How a nanobody meets a tRNA-binding domain: questions and answers, one change at a time

The target is a tRNA-binding domain-containing protein from Myxococcota, and the sequence here may be one domain of it.

Target sequence: MPFDDFARLDLRIGVVASAERVKKKDRLLDLRVDTGDGAPRRIISGIAASYAPEELVGKRVVVLCNLPPRDFGKGLVSEGMLLTAEVDGRVRTITVEDAAPGTPVL

The binder is a nanobody, numbered straight along the chain shown rather than by an antibody scheme.

Starting design, the first incumbent: QVQLQESGGGLVQAGGSLRLSCAASGSVISRYHTTWYRQAPGKQREWVATMLSDGSTYYASSVEGRFTLSRDNAKNTVYLQMNSLKPEDTAVYYCNLKRRFTSYWGQGTQVTVSS

Folding the sequences together gives this model.
């Protein structure tokens, strides 16, 4: 992969402003994430097996901000992708605790 | 073990104001992230605004500039000041407190905005 392909990714630190379970979709969480560029983005993420919503509010996370919006059905439109790692069979968020929302991830 | 009491809903004409209160007992409200949601009949529950425990605030784009969160620690209460109300703001408003391993909900307070 050329470096220019990587350089086009808009990766930022975000702060989770709200999180809740998605009705009838047990694997999904519905997040609002401040990425430093206006009102928080809606992010739909498949991490409900690893996190309760209350663990996520106030947390720093890494968001890929320049994906096309994705509809998970019934108007559940995600405006980015939460980046995660798998550690010992569990999905974990990636964070930099002191970073301001909107901080670029390089 | 934490109880929440929402209050301040009612009927108001468009352009008017209401102040909602979310009062907590059984714990200190400033240790929690406080979120307001709303749900109109036949619609999915919608995120409105959040005050994190550190006092930082976030608003949905539909309410930004019209709604303001504040907190009074002496009264153990978070307020949602709602100005320039529109008929589209008509809903039951719910307060939610979240901390690392806990989440508590109020029973809701009805806000009705007439044209």
């Amino acid at each position: 992969m050329p470096f220019d392909d990587f350089a086009r990714l808009d990766l930022r630190i975000g702060v989770v402003a709200s999180a809740e379970r998605v009705k009838k979709k047990d694997r999904l969480l519905d997040l609002r994430v401040d990425t430093g560029d206006g009102a928080p983005r809606r992010i739909i993420s498949g991490i409900a097996a690893s996190y309760a919503p209350e663990e996520l509010v106030g947390k720093r996370v890494v968001v890929l901000c320049n994906l096309p919006p994705r509809d998970f059905g019934k108007g559940l439109v995600s405006e980015g992708m939460l980046l995660t790692a798998e550690v010992d069979g569990r999905v974990r968020t990636i964070t930099v605790e002191d970073a301001a929302p909107g901080t670029p991830v390089l | 073990q934490v109880q929440l009491q929402e209050s301040g809903g009612g009927l108001v004409q468009a352009g008017g104001s209401l102040r909602l209160s979310c009062a907590a007992s059984g714990s200190v409200i400033s240790r929690y992230h406080t979120t307001w949601y709303r749900q109109a009949p036949g619609k999915q529950r919608e995120w409105v605004a959040t005050m994190l425990s550190d006092g930082s605030t976030y608003y949905a784009s539909s309410v930004e500039g019209r709604f303001t969160l504040s907190r009074d620690n002496a009264k153990n209460t978070v307020y949602l000041q709602m100005n320039s109300l529109k008929p589209e703001d008509t809903a039951v408003y719910y307060c939610n407190l979240k901390r690392r391993f806990t989440s508590y909900w109020g029973q809701g307070t009805q806000v009705t905005v007439s044209s």

Both the structures and the outcomes below are computed predictions of how the two proteins meet, not laboratory measurements.

1. Two changes come together in the binder's CDR3 loop: F101->L and S103->E. In the incumbent, F101 lightly contacts E54 and E55 on a helix of the target, and S103 just reaches E54. What happens when the aromatic ring becomes a smaller aliphatic chain and the small polar serine becomes an acid? Result: the variant scores far below the incumbent, which stays unchanged. The model no longer settles on a dependable binding arrangement, so no new contacts can be read. A likely factor is that E103 brings negative charge towards the target's own acids, though the pair can't be separated here.

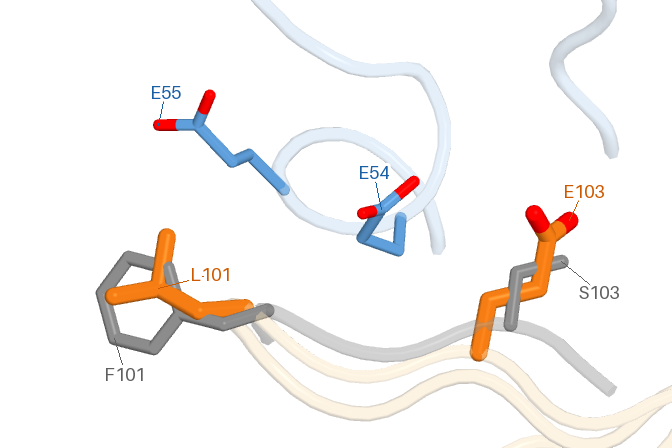
F101->L and S103->E in the binder, with target residues E54 and E55; the old side chains are gray, the new ones orange and the target's residues blue. In every panel, a dashed line is a polar contact in that particular model; the text counts only contacts that most of the models share.

2. Y58 sits in the binder's CDR2 and lies against A17, D34 and P40 of the target. Would a larger aromatic side chain, Y58->W, cover the same ground better? Result: the change is predicted to be very damaging, and the incumbent keeps Y58. No trustworthy placement of the binder emerges, so tryptophan's contacts stay unknown. Its double ring is bulkier than tyrosine's single one and lacks the hydroxyl, and either difference may be what this site does not accept.

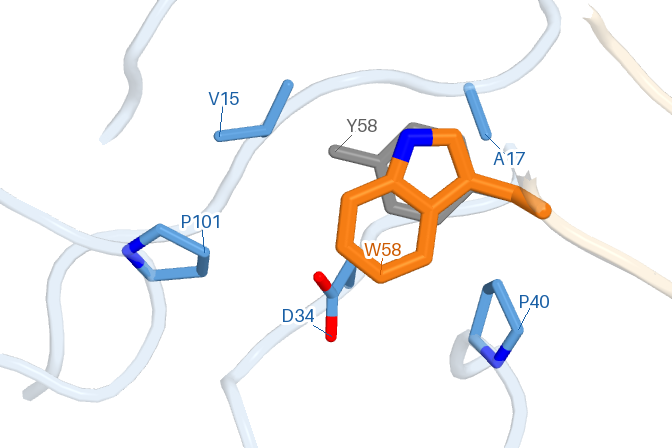
Y58->W laid onto the earlier design's pose, with target residues V15, A17, D34, P40 and P101.

3. T50, also in CDR2, uses its side chain to hydrogen-bond to the backbone of the target's A17, and it rests against that residue too. T50->L offers more greasy surface but no polar group. Which matters more? Result: the variant ranks far lower, and T50 stays. The predicted complex loses its definition, leaving no contacts to compare. The probable reason is that leucine's side chain cannot replace the hydrogen bond to A17.

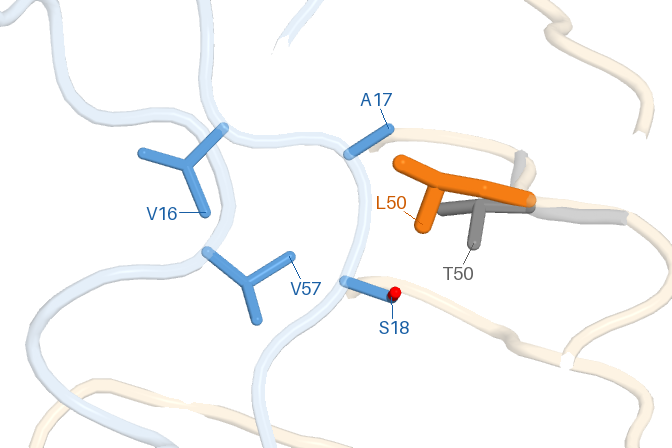
T50->L laid onto the earlier design's pose, with target residues V16, A17, S18 and V57.

4. In CDR3, K98 lies against P53 and E54 on the target's helix. The change K98->Y swaps a long, positively charged chain for an aromatic ring. Could the ring make up for the missing charge? Result: it is expected to reduce affinity severely, so the incumbent carries K98 forward. The model gives no reliable arrangement for Y98. Losing a positive charge beside an acidic residue is a plausible cause.

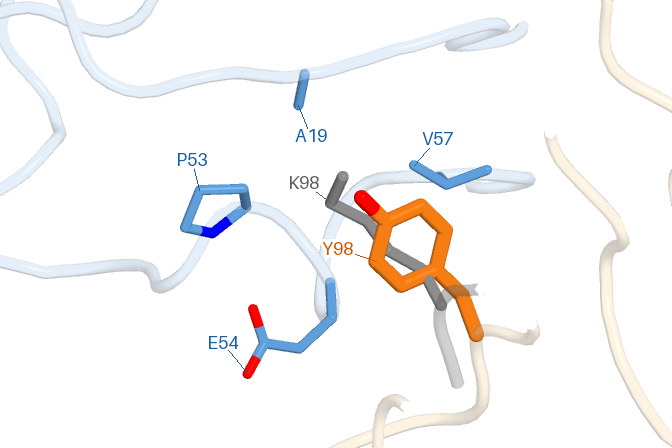
K98->Y in the binder, with target residues A19, P53, E54 and V57.

5. Back at Y58, which touches A17, D34 and P40 of the target, the next variant goes the other way in size: Y58->S keeps a hydroxyl but removes the ring. Is the hydroxyl enough? Result: no, according to the prediction. The variant scores far below the incumbent, and Y58 remains. Again the complex has no well-defined form. Serine is probably too small to fill the space the tyrosine ring occupies.

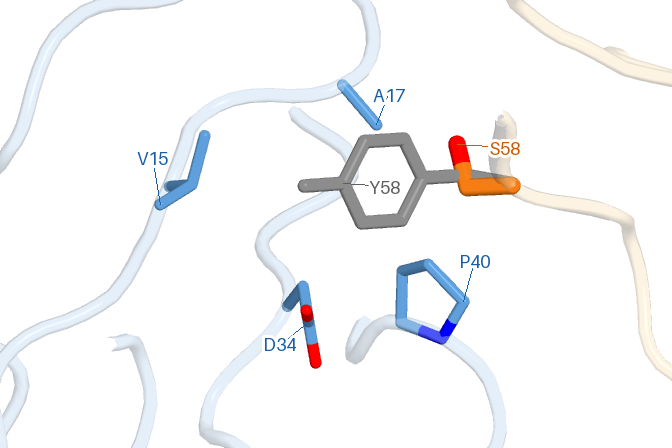
Y58->S laid onto the earlier design's pose, with target residues V15, A17, D34 and P40.

6. L52 in CDR2 rests on G58, in a strand of the target. L52->V is a modest change: still hydrophobic, but shorter. Does the site notice? Result: it does, and strongly. The variant ranks far lower, and L52 is retained. The binder's placement becomes uncertain, so the contact with G58 can no longer be confirmed. Valine's shorter side chain may fail to fill the same space.

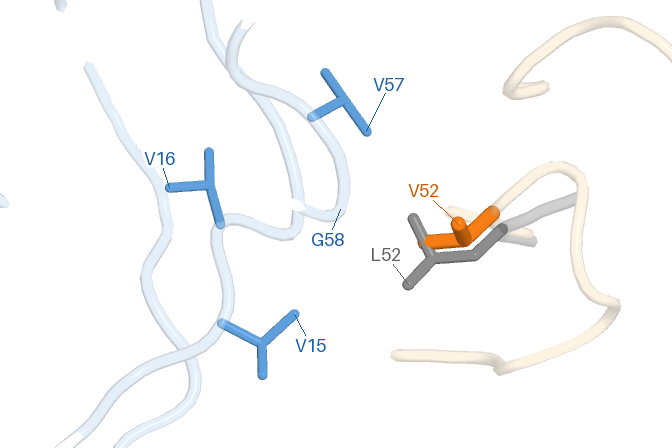
L52->V in the binder, with target residues V15, V16, V57 and G58.

7. Y59 is the neighbour of Y58 in CDR2, but it only grazes A39 and P40, in a loop of the target. Y59->F removes one hydroxyl and keeps the ring. How much should that cost? Result: the change is predicted to be tolerated, with the variant ranking about level with the incumbent. It brings no gain, so Y59 is kept. F59 has the same slight contacts with A39 and P40, which suggests that the hydroxyl does little for binding here.

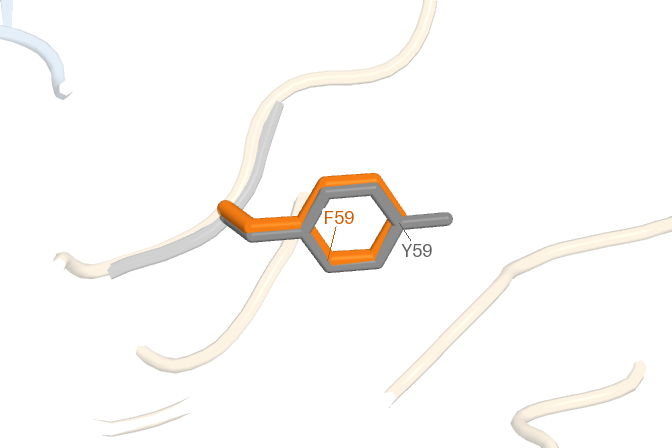
Y59->F in the binder, with no target residue close enough to be drawn.

8. L52, which rests on the target's G58, is tested again with L52->M. Methionine is hydrophobic and similar in length to leucine, but unbranched and more flexible. Is it a fair substitute? Result: the variant scores far below the incumbent, and L52 stays. The computed complex is again poorly defined. The known contacts do not explain why so mild a change should cost so much; a preference for leucine's branched shape is possible, but no more than that.

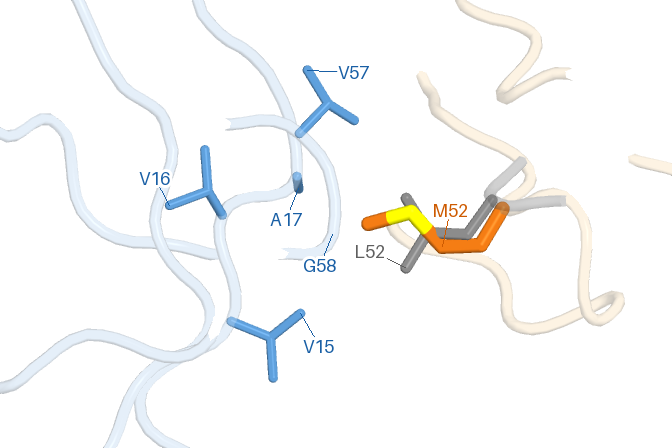
L52->M in the binder, with target residues V15, V16, A17, V57 and G58.

9. H33 in CDR1 has two roles at V57, in a loop of the target: its side chain hydrogen-bonds to the V57 backbone and also lies against the residue. H33->F keeps an aromatic ring but drops the polar nitrogens. Is the ring sufficient? Result: the change is predicted to be highly damaging, so H33 remains in the incumbent. No firm binding arrangement is found for F33. The likely loss is the hydrogen bond to V57, which phenylalanine's side chain cannot make.

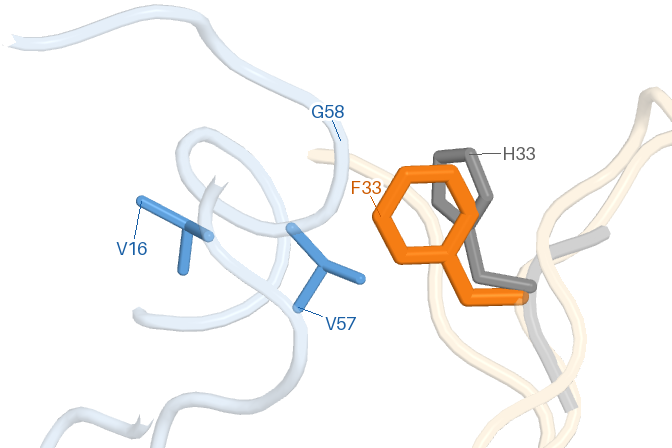
H33->F laid onto the earlier design's pose, with target residues V16, V57 and G58.

10. Now two CDR2 positions change together, L52->V + Y58->N. L52 covers the target's G58, while Y58 reaches A17, D34 and P40. Might a small polar residue at 58 work once 52 is smaller as well? Result: the pair is expected to reduce affinity drastically, and neither change is kept. The model cannot place the binder with confidence. Both side chains lose bulk, which probably leaves the surface less well filled, but the share due to each is unknown.

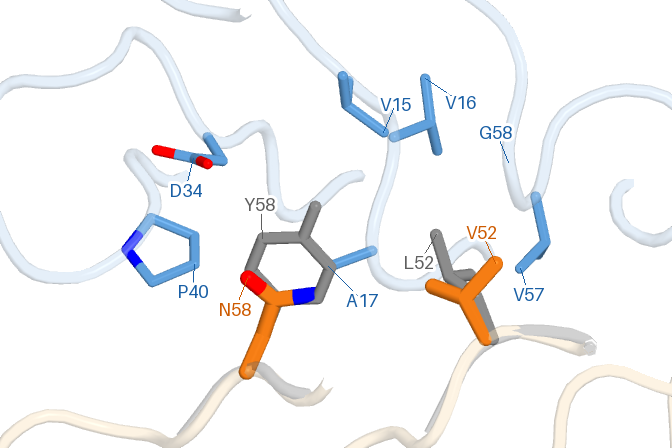
L52->V and Y58->N laid onto the earlier design's pose, with target residues V15, V16, A17, D34, P40, V57 and G58.

11. Attention returns to CDR3 with R100->K + F101->S. R100 pairs with the target's E55 through a backbone-to-backbone hydrogen bond, and F101 lightly meets E54 and E55. What follows from exchanging one positive residue for another and a ring for a small polar group? Result: the variant scores above the incumbent and replaces it, so K100 and S101 are carried forward. K100 keeps the backbone bond to E55, while S101 makes only a slight contact with E54. These contacts do not explain the gain, and the two changes share the credit.

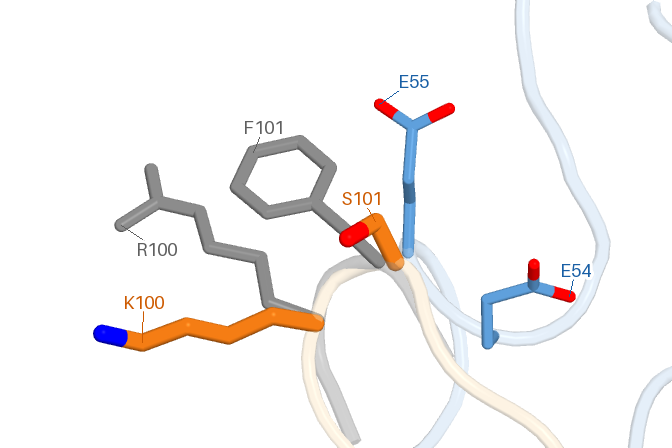
R100->K and F101->S in the binder, with target residues E54 and E55.

12. K100 in the incumbent holds E55 of the target by a backbone-to-backbone hydrogen bond. K100->Y leaves that backbone in place but replaces a charged chain with an aromatic one. Does the side chain matter if the backbone makes the bond? Result: it appears to, since the variant ranks lower and K100 stays. The bond to E55 is still present with Y100. One plausible reason is the loss of positive charge near the acidic E54 and E55.

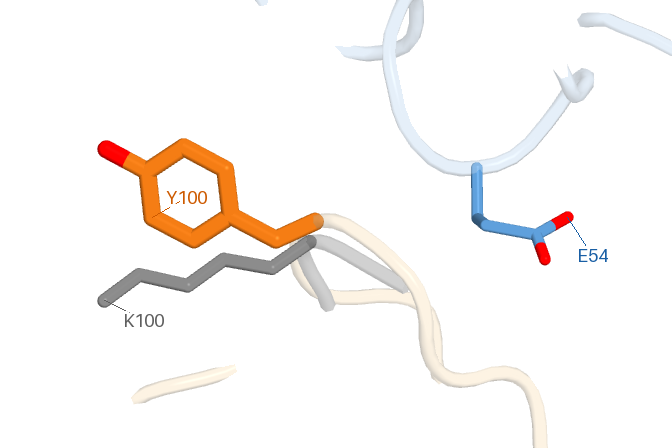
K100->Y in the binder, with target residue E54.

13. The next variant joins two loops: Y58->Q in CDR2 and S101->P in CDR3. Y58 contacts A17, D34 and P40 of the target; S101 barely reaches E54. Can a longer polar chain stand in for tyrosine while a rigid proline enters CDR3? Result: the combination scores far below the incumbent, and both changes are dropped. No believable arrangement remains to inspect. Glutamine lacks the aromatic ring, which may hurt, but proline could be at fault as well.

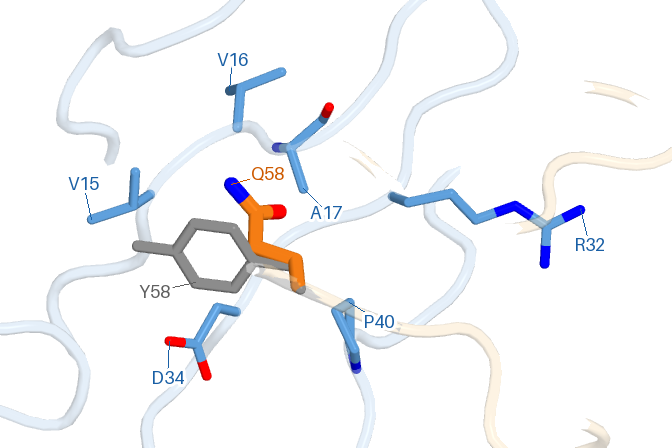
Y58->Q laid onto the earlier design's pose, with target residues V15, V16, A17, R32, D34 and P40.

14. T50 hydrogen-bonds through its side chain to the backbone of the target's A17. Where leucine offered no polar group, T50->D does offer one, along with a negative charge. Is any polar side chain good enough? Result: the change is predicted to be severely damaging, and T50 is kept. The modelled interface falls apart as a clear picture, so no replacement bond can be seen. The added negative charge is the likeliest problem, as threonine is neutral.

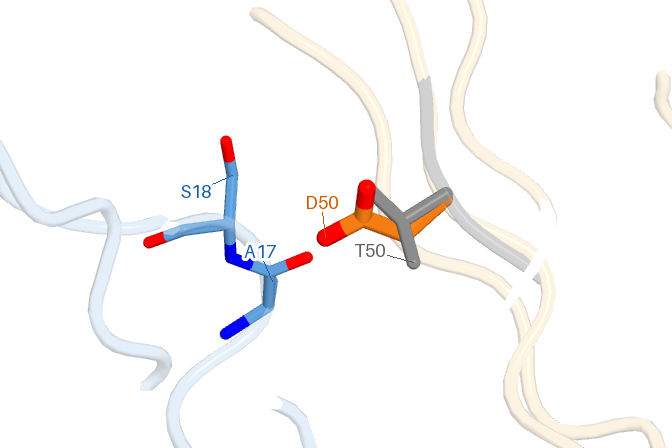
T50->D laid onto the earlier design's pose, with target residues A17 and S18.

15. K100->R restores arginine at position 100 while S101 stays in place. K100 has its backbone-to-backbone bond with the target's E55, and arginine is positive too. Are the two interchangeable? Result: not quite, as the variant is expected to reduce affinity and the incumbent keeps K100. R100 retains the bond to E55, and S103 even gains contact with E54. The contacts therefore do not account for the drop. Because lysine and arginine carry the same charge, charge alone cannot be what sets this position's preference.

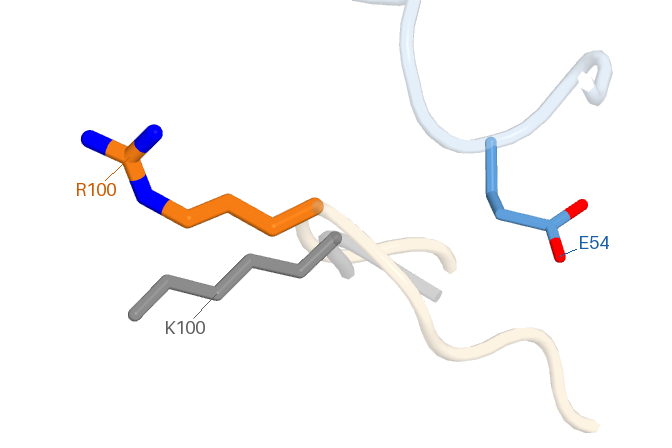
K100->R in the binder, with target residue E54.

16. Two CDR2 changes arrive together: T50->I + L52->R. T50 bonds to the backbone of the target's A17, and L52 rests on G58. Can a hydrophobic residue at 50 and a charged one at 52 share the work differently? Result: the variant ranks far lower, and T50 and L52 both stay. The prediction yields no steady complex. Isoleucine's side chain cannot hydrogen-bond and arginine puts a charge where a greasy chain sat; either could be responsible.

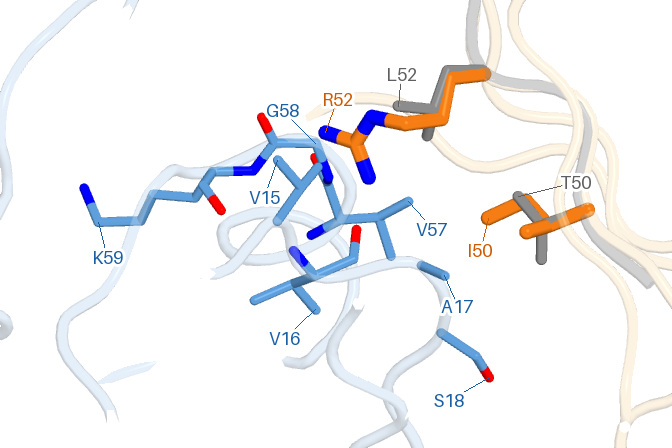
T50->I and L52->R laid onto the earlier design's pose, with target residues V15, V16, A17, S18, V57, G58 and K59.

17. T35 in CDR1 has only a faint contact with A17, in a strand of the target. T35->L trades a small polar side chain for a larger hydrophobic one. Is there room to use it? Result: the change is predicted to be advantageous, and L35 joins the incumbent. L35 now lies against S18. Nearby, Y58 also reaches V15, K98 touches V57, and Y37 hydrogen-bonds to E20 instead of S18. The extra hydrophobic surface of leucine probably helps fill the centre of the interface.

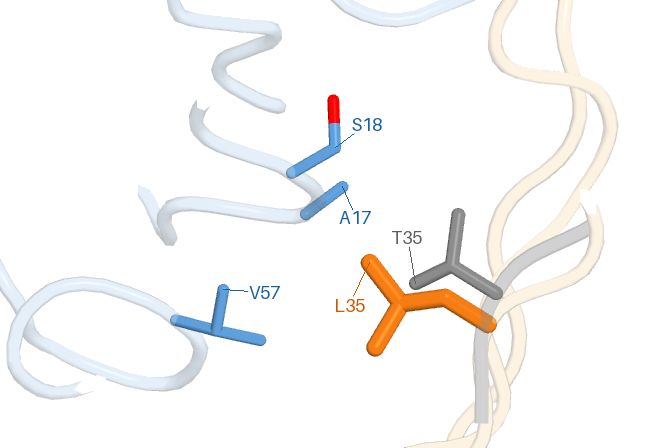
T35->L in the binder, with target residues A17, S18 and V57.

18. H33->R + K100->R changes CDR1 and CDR3 at once. H33 bonds through its side chain to the backbone of the target's V57 and rests against it; K100 pairs with E55 backbone to backbone. Could a longer, charged side chain at 33 do histidine's job? Result: the variant scores far below the incumbent, so H33 and K100 remain. No secure placement is predicted. Arginine at 33 is larger and more strongly charged than histidine, which may not suit the spot, though K100->R may also contribute.

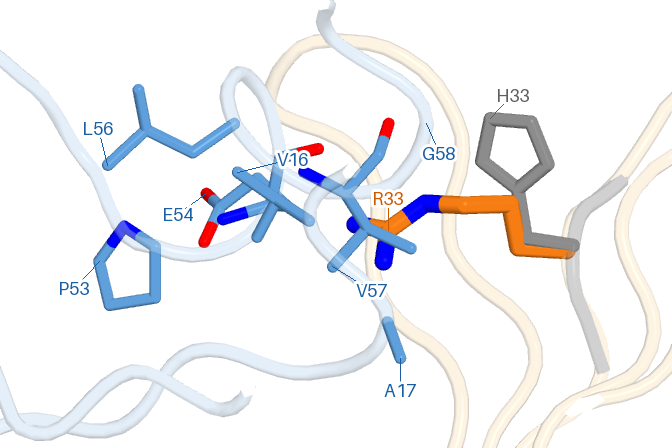
H33->R laid onto the earlier design's pose, with target residues V16, A17, P53, E54, L56, V57 and G58.

19. S103 in CDR3 only just meets E54 on the target's helix. S103->N gives a longer side chain that is polar yet uncharged. Can it make more of this neighbour? Result: the variant ranks higher and becomes the incumbent, with N103 carried forward. N103 hydrogen-bonds to E54 and lies against it. K98 also forms a salt bridge with E20, and K100 gains a backbone-to-backbone bond with E54. Asparagine's neutral, polar amide is a likely reason, since it can bond to an acid without repelling it.

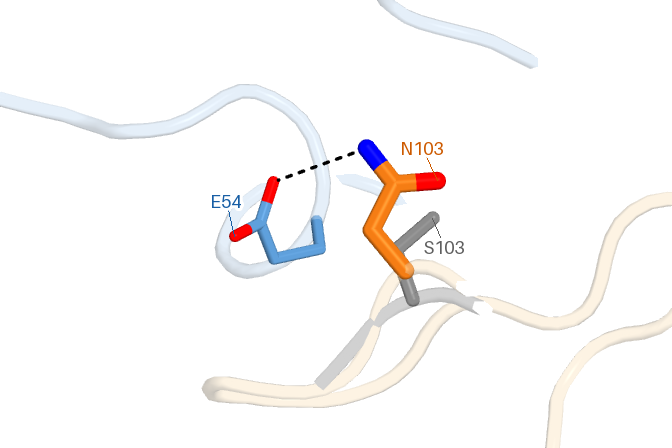
S103->N in the binder, with target residue E54.

The overall best design is this last variant, which carries T35->L, R100->K, F101->S and S103->N. It is predicted to score far above the starting design, with a confidently modelled interface.

Final design: QVQLQESGGGLVQAGGSLRLSCAASGSVISRYHTLWYRQAPGKQREWVATMLSDGSTYYASSVEGRFTLSRDNAKNTVYLQMNSLKPEDTAVYYCNLKRKSTNYWGQGTQVTVSS

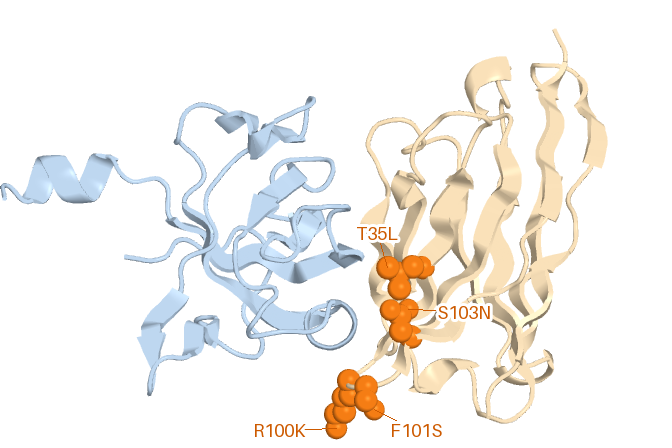
The whole final complex, with the target in pale blue, the binder in pale orange and the side chains that differ from the start as orange spheres.

What does this target want from a binder? The predictions favor a nanobody that keeps a precise core and adjusts its edges. In CDR2, they favor threonine at 50, bonded to the backbone of the target's A17; leucine and aspartate both fail there. They favor leucine at 52, against G58, over valine or methionine, and tyrosine at 58, against V15, A17 and D34, over tryptophan or serine. The other residues tried at these positions fail too, but only in pairs. In CDR1, histidine at 33 suits V57 better than phenylalanine, and arginine fares badly in a pair. Leucine at 35 is favored for its hydrophobic cover over S18 and V57.

Towards the target's acidic residues, E20, E54 and E55, the predictions favor positive or neutral polar side chains. Lysine at 98 is preferred to tyrosine and ends up facing E20, while asparagine at 103 bonds to E54. Glutamate at 103 looks unwise, though it was only tried alongside F101->L. Lysine at 100 is favored over tyrosine and, for reasons the contacts do not show, over arginine. Serine at 101 belongs to the best design, but its own effect is never isolated. Position 59 is more forgiving, since losing its hydroxyl changes little.

The predictions therefore advise against resizing the CDR2 core, giving up the side-chain bonds to A17 and V57, or bringing negative charge to the acidic helix. They favor looking for gains where a residue barely reaches the target, as T35 and S103 do at the start.